The target is a Tat pathway signal sequence domain protein from Rothia.

Target sequence: MTELGTSRRRFLRAAAVGIPAAGALAVGSTLTAPAANAAQASSTPSNQNQNPEAQGAATNAQYLSEKAKNFHILLDMYKQAGDAVDATQLTQEAQRIRGAADESNSPFPSRPVSWAGVQLERDRMQLAAKINYAAMRAEELADERTRAGGGVPQGRDAVRQAAQRRVIYRVLSSASRDTDALVTKLENLAKGR

Starting minibinder: EDFYARTFYFRIPSSEADRRERLLRRLAEESDRYFLSFRDRDGRRYYALFNEDGDLVLLLAVR

Predicted structure:
């Protein structure tokens, strides 16, 4: 029953605990994103007064592509877990999903000015809503398992956990498809298509 | 399975934000729906409503 608005405070603590995760260490390895952004900036010297929307879309596509890689890793890790897992596993899963949600709350680095670009920023926010929802559900499930003693659930509890994990996975899968589609839309806009 | 998978997106003035949040929280409490409030890193607040299947059906952007 924890209010959705307080999930951010929980995540900030969980992110610190989640530092050992390879993905958390790789957040500093958004080095590919900074390097890609640097390469992006260096590859558009002739477009200062030509089609700035395309330049911004290319920047945003590169940025989102790097986040998409991290998100696909998260989805694969979540799929590998069994249906009946203990509170430690659920907490680690929730921390990883919350990390992706917090990253998804970042606006595009290049602010759109056209109608087409504004629609893609809207798509980004719809995507962020899905990931934040998955994080909330994963956190609630982990808290529930912890209150129940933390061990691997059995019987009715195992069936209930499996059902809830399937909902979370379905939302994450939908978000993964939306991320890939949004990258494609940004790439098309960058090419003037 | 994607029947009615349409998401309604609206921008609302900040003066209406509290009223809309209360209405959506009440709607979620009275049904099998889920309400989420979150902020992007620029501080803009969003309200989202999900159905029981986990589909995003409504997204409000404040301001």

All structures and outcomes here are computed predictions, and none was confirmed by experiment.

## Variant 1: Y9F and D42L

The binder's Y9, on strand 1, lay against target R122, while its loop residue D42 formed a salt bridge with target R111. Introduced together, Y9F and D42L were a large improvement in predicted binding, and both were kept.

In a shifted pose, F9 touched target R122 and M125, L42 rested on target P107, and the binder's L36 and L59 reached target A129. Added nonpolar contact may have outweighed the lost salt bridge and a new approach between like charges, binder R44 and target R124. Neither swap was tested alone.

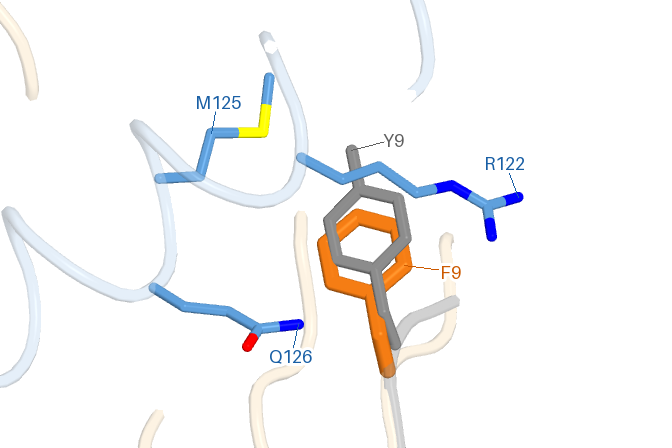
Y9F, with the old side chain gray, the new one orange, and target R122, M125 and Q126 blue. These views use one predicted model apiece and draw its polar contacts as dashes; the description keeps to bonds found in a majority of the models.

## Variant 2: F50W and L59M

On strand 3, the binder's F50 touched target A129, K130 and Y133; on strand 4, its L59 touched target M125, Q126 and A129. With F50W and L59M, predicted binding fell far below the best design so far.

The complex could not be modelled reliably. Tryptophan may have been too bulky, although this pair alone could not show which swap was responsible.

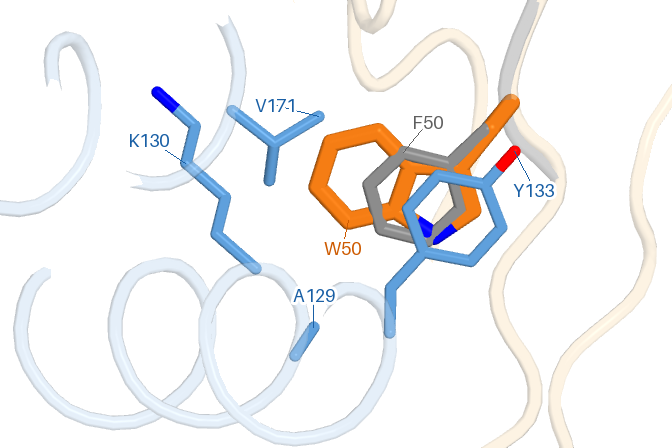
F50W overlaid on the earlier pose, near target A129, K130, Y133 and V171.

## Variant 3: F50V and L59M

The same two binder residues, which shared contact with target A129, became valine and methionine. The binder was predicted to be neither tighter nor looser, and the swaps were not adopted.

In a different pose, V50 retained only target Y133 and M59 only target M125. These reduced contacts did not explain the unchanged result, but tolerance of L59M here pointed to tryptophan as the likelier problem in variant 2.

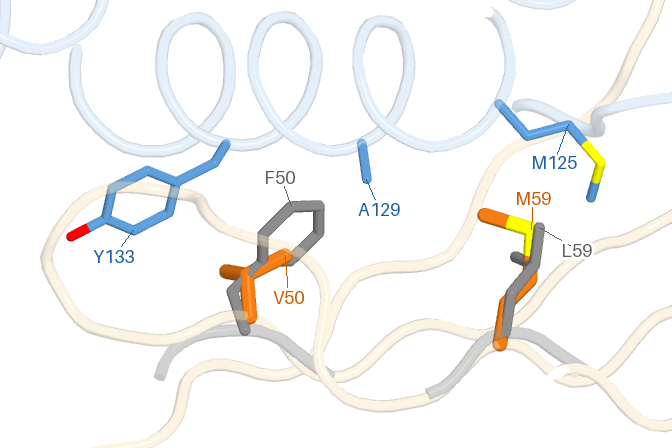
F50V and L59M near target M125, A129 and Y133, with the old binder overlaid on the new pose.

## Variant 4: R41G

The binder's loop residue R41 hydrogen-bonded to target S106 and the backbone of target D102. It also lay against target N105 and S106, sharing a backbone-to-backbone hydrogen bond with N105. The predicted effect of R41G on binding was strongly unfavorable.

The pose moved, and G41 kept only the backbone bond to N105. Glycine has no side chain and makes loops more flexible, so the swap probably removed an anchor.

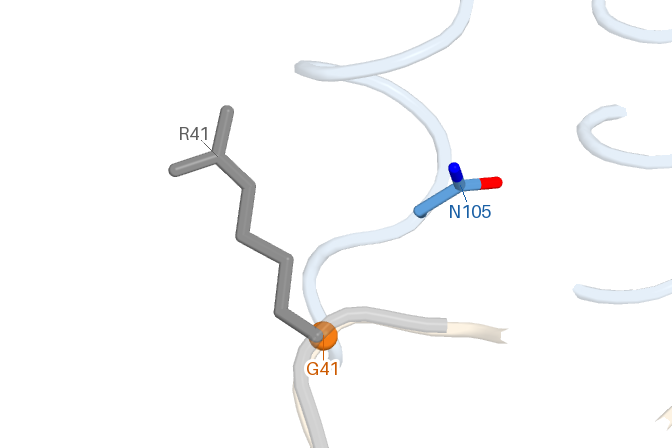
R41G beside target N105, with the old binder superimposed on the new pose.

## Variant 5: F38H

The binder's F38, on strand 2, sat against A128, A129 and N132 of a target helix. F38H was predicted to hurt binding badly.

No dependable pose emerged. Histidine is aromatic but smaller and more polar than phenylalanine, and probably a poor match for the alanine methyl groups.

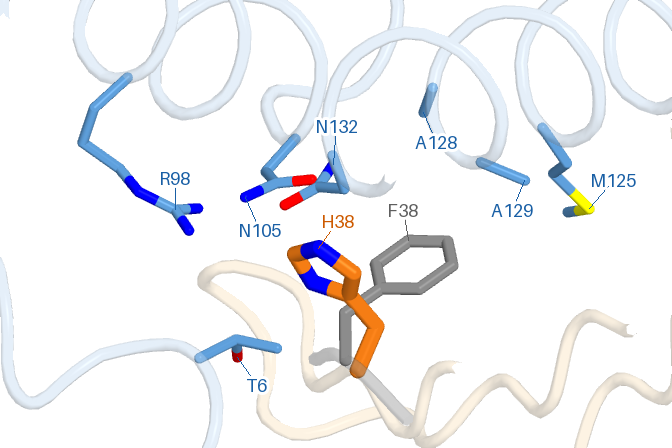
F38H placed on the earlier pose, near target A128, A129 and N132.

## Variant 6: F38R and F50Y

The binder's F38 and F50 flanked target A129, with F38 also reaching target N132 and F50 target Y133. Following F38R and F50Y, the complex was predicted to be much less stable.

The binder's placement was uncertain. A charge and a hydroxyl may both have been costly to bury, but their effects could not be separated.

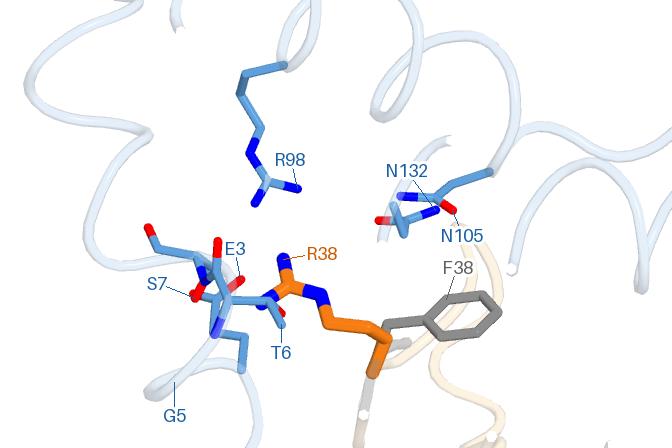
F38R overlaid on the earlier pose, near target R98, N105 and N132.

## Variant 7: F38M

Methionine replaced the binder's F38 ring, which had covered target A128, A129 and N132. Introduced alone, F38M was a major setback for predicted binding.

M38 kept A129 and N132 but lost A128. As the pose shifted, the binder's L36 and L59 left target A129, and its D40 left target N105. Hydrophobicity alone seemed insufficient: a flexible chain may not support neighboring contacts as a flat ring does.

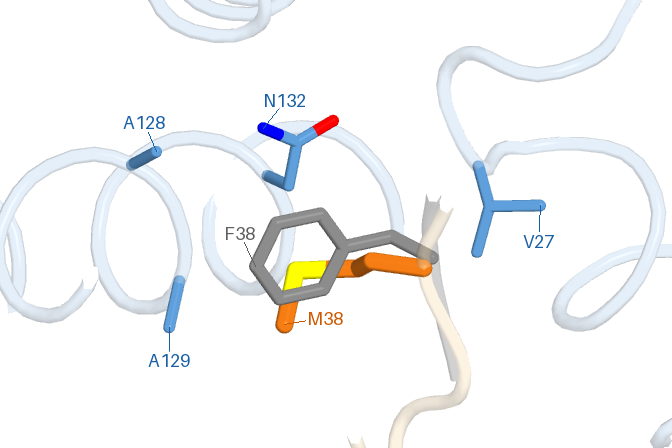
F38M near target A128, A129 and N132, with the old binder overlaid on the new pose.

## Variant 8: Y46N and F50Y

Along strand 3, the binder's Y46 rested on target M125, and its F50 on target A129, K130 and Y133. With Y46N and F50Y, predicted binding dropped sharply.

No convincing arrangement was found. Small, polar asparagine would be expected to cover methionine poorly, though F50Y could also have contributed.

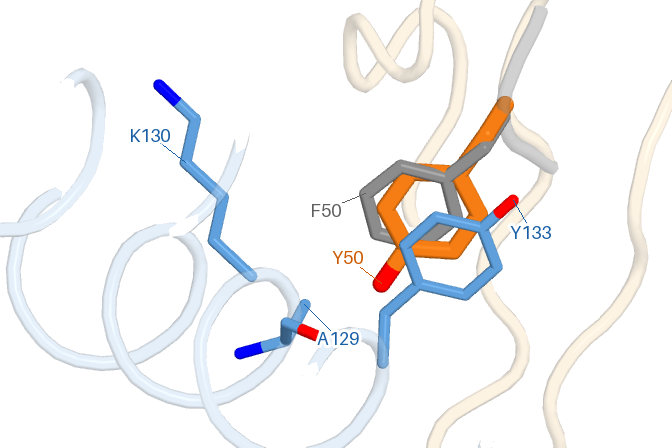
F50Y set onto the earlier pose, beside target A129, K130 and Y133.

## Variant 9: R11Y

The binder's R11, on strand 1, only grazed target M125. R11Y was predicted to make a tighter binder, and it joined Y9F and D42L in the best design so far.

Y11 made just glancing contact with target R122 and M125, but the pose adjusted so that binder R44 no longer sat close to target R124. Reduced repulsion near these target arginines was a plausible explanation.

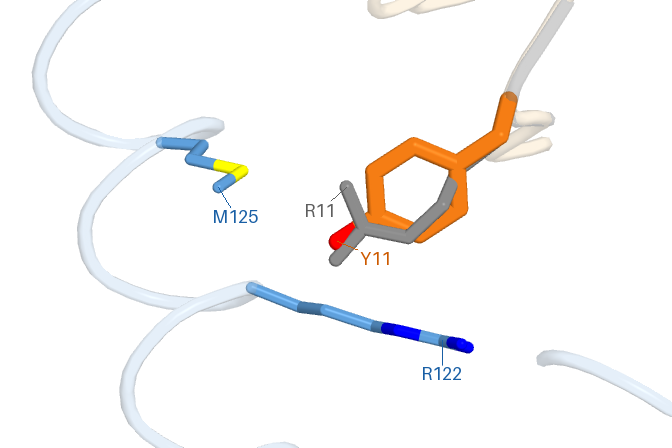
R11Y near target R122 and M125, with the old binder superimposed on the new pose.

## Variant 10: E30F and S31D

The binder's loop residues E30 and S31 both brushed target R9. The computed effect of E30F with S31D was highly unfavorable for binding.

Neither new residue held a consistent contact. In the altered pose, binder Y34 lost target Y133 and R137, and binder L36 lost target A129. The loop may have mattered by positioning the adjoining strand.

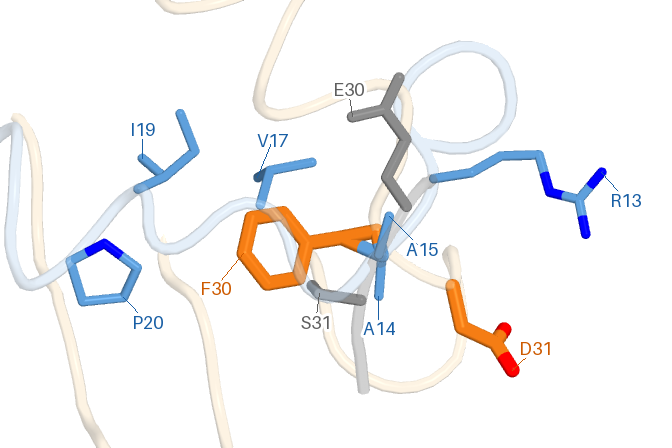
E30F and S31D near target R13, A14, A15 and I19, with the old binder overlaid on the new pose.

## Variant 11: R41G and N51T

The binder's R41 engaged target D102, N105 and S106, while its N51, on strand 3, skimmed target Y133. Together, R41G and N51T were predicted to weaken binding.

The pose shifted, T51 still only skimmed Y133, and G41 retained just its backbone bond to N105. Losing the arginine's contacts was the likelier cause, consistent with variant 4.

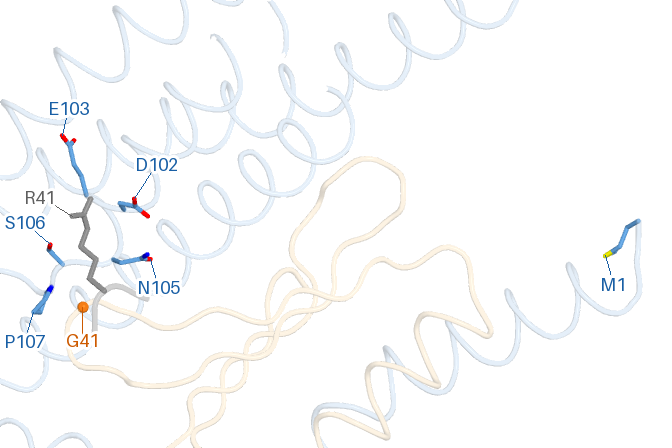
R41G near target D102, N105, S106 and P107.

## Variant 12: F38Y and R41G

The binder's F38 covered target A128, A129 and N132, and its R41 held target D102, N105 and S106. Following F38Y and R41G, the modelled complex was less stable.

Y38 touched target N105, A129 and N132 and hydrogen-bonded to the A129 backbone, but lost A128. The pose moved, binder L36 left A129, and G41 again kept only its backbone bond. The new hydrogen bond apparently did not offset these losses; tyrosine's own effect remained unknown.

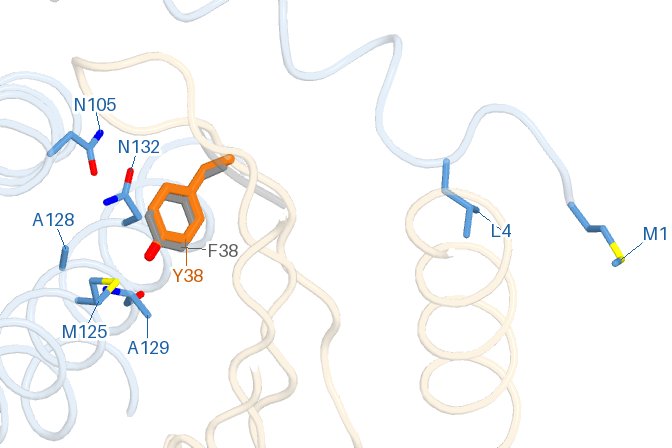
F38Y near target N105, A128, A129 and N132.

## Variant 13: R44H

The binder's R44, on strand 3, made only slight contact with target M125. Introduced into this binder, R44H was neutral for predicted binding and was not kept.

H44 had no persistent target partner. With a shift in pose, binder E29 gained target F11, and binder Y34 exchanged target R137 for R10. Position 44 appeared to contribute little directly.

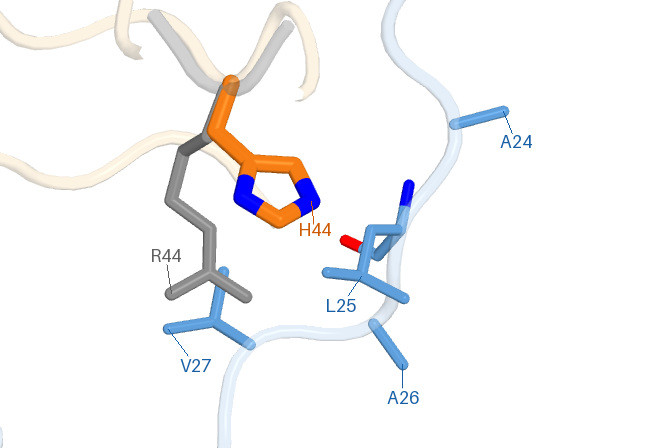
R44H near target A24, L25, A26 and V27, with the old binder overlaid on the new pose.

## Variant 14: E30Y and G54T

In separate binder loops, E30 brushed target R9, and G54 lightly touched target Y133, V167, R170 and V171. With E30Y and G54T, predicted binding fell steeply.

The binder could not be placed with confidence. Threonine may have crowded the target or strained a turn suited to glycine, but the aromatic residue at position 30 could equally have been responsible.

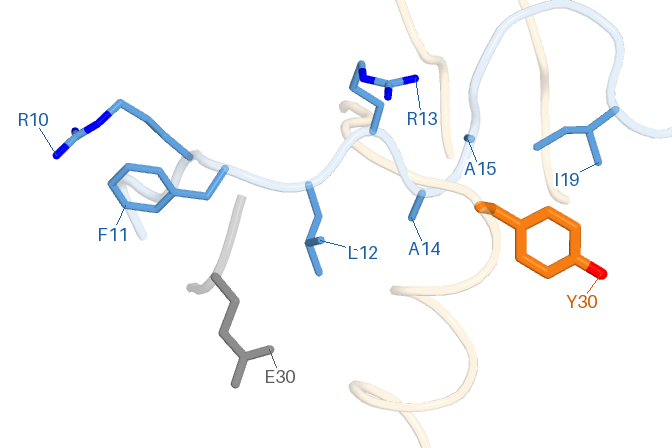
E30Y superimposed on the earlier pose, near target R10, F11, A14 and A15.

## Variant 15: F38I and D53S

The binder's F38 lay over target A128, A129 and N132, and its loop residue D53 made a backbone hydrogen bond to target R170. F38I with D53S was predicted to give a far looser binder.

S53 preserved that bond. I38 lost A128, and the shifted pose took binder L36 and L59 off A129. The resemblance to F38M suggested that losing the ring mattered, although D53S was not tested separately.

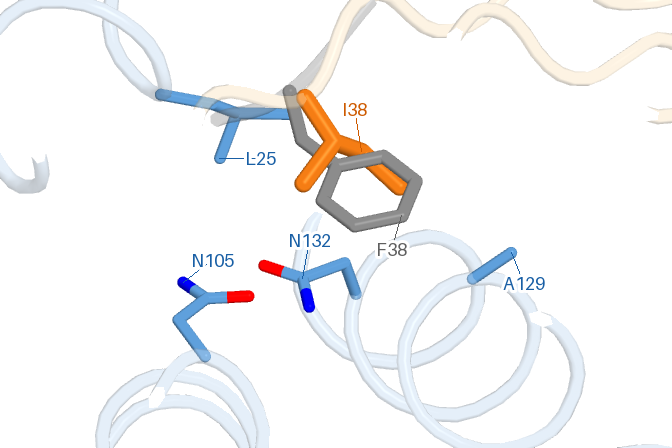
F38I near target N105, A129 and N132, with the old binder overlaid on the new pose.

## Variant 16: F38L and L58F

The binder's F38 contacted target A128, A129 and N132, whereas its L58, on strand 4, had no regular target partner. The predicted effect of F38L with L58F was severely unfavorable for binding.

No trustworthy pose was obtained. Leucine may have been a poor substitute for the flat ring, or F58 may have disturbed the binder's own packing.

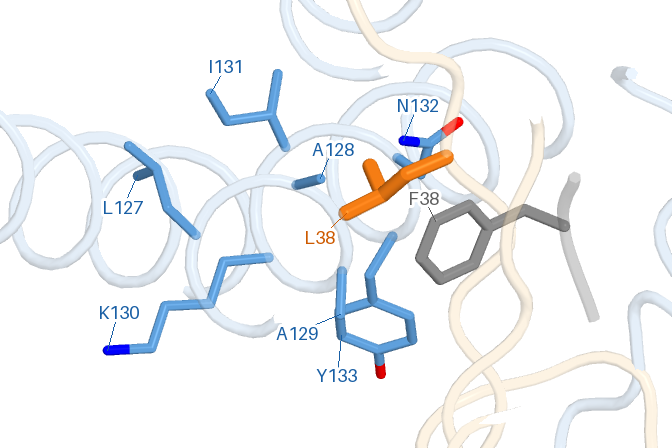
F38L placed on the earlier pose, near target A128, A129, N132 and Y133.

## The final design

The best design overall was variant 9, carrying Y9F, R11Y and D42L. Its interface was modelled confidently, and its predicted binding far exceeded that of the starting design.

Final sequence: EDFYARTFFFYIPSSEADRRERLLRRLAEESDRYFLSFRDRLGRRYYALFNEDGDLVLLLAVR

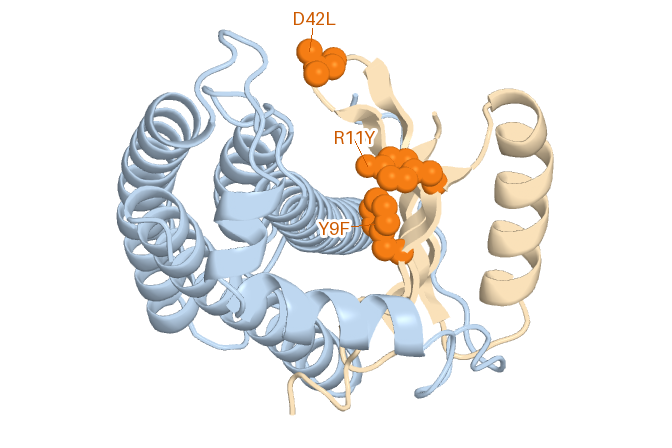
The final complex, with the target pale blue, the binder pale orange, and side chains changed from the start as orange spheres.

## What the predictions favor

The predictions favored hydrophobic and aromatic side chains along the target helix from R122 to R137. Binder F9, Y46 and L59 covered target M125; binder L36, F38, F50, L56 and L59 surrounded target A129; and binder Y34, L36 and F50 met target Y133. Phenylalanine was preferred at binder position 38, where every variant with a replacement fared worse. Position 50 tolerated valine alongside L59M, whereas tryptophan and tyrosine appeared only in much poorer pairs.

At the edges, the predictions favored binder R41 for its hydrogen bonds to target D102 and S106, and tyrosine over arginine at binder position 11. Binder L42, against target P107, helped as a pair with F9, though its own share was unknown. The changes to avoid were removing the F38 ring or the R41 side chain and, less certainly, making binder position 46 small and polar or adding bulk at binder loop positions 30 and 54.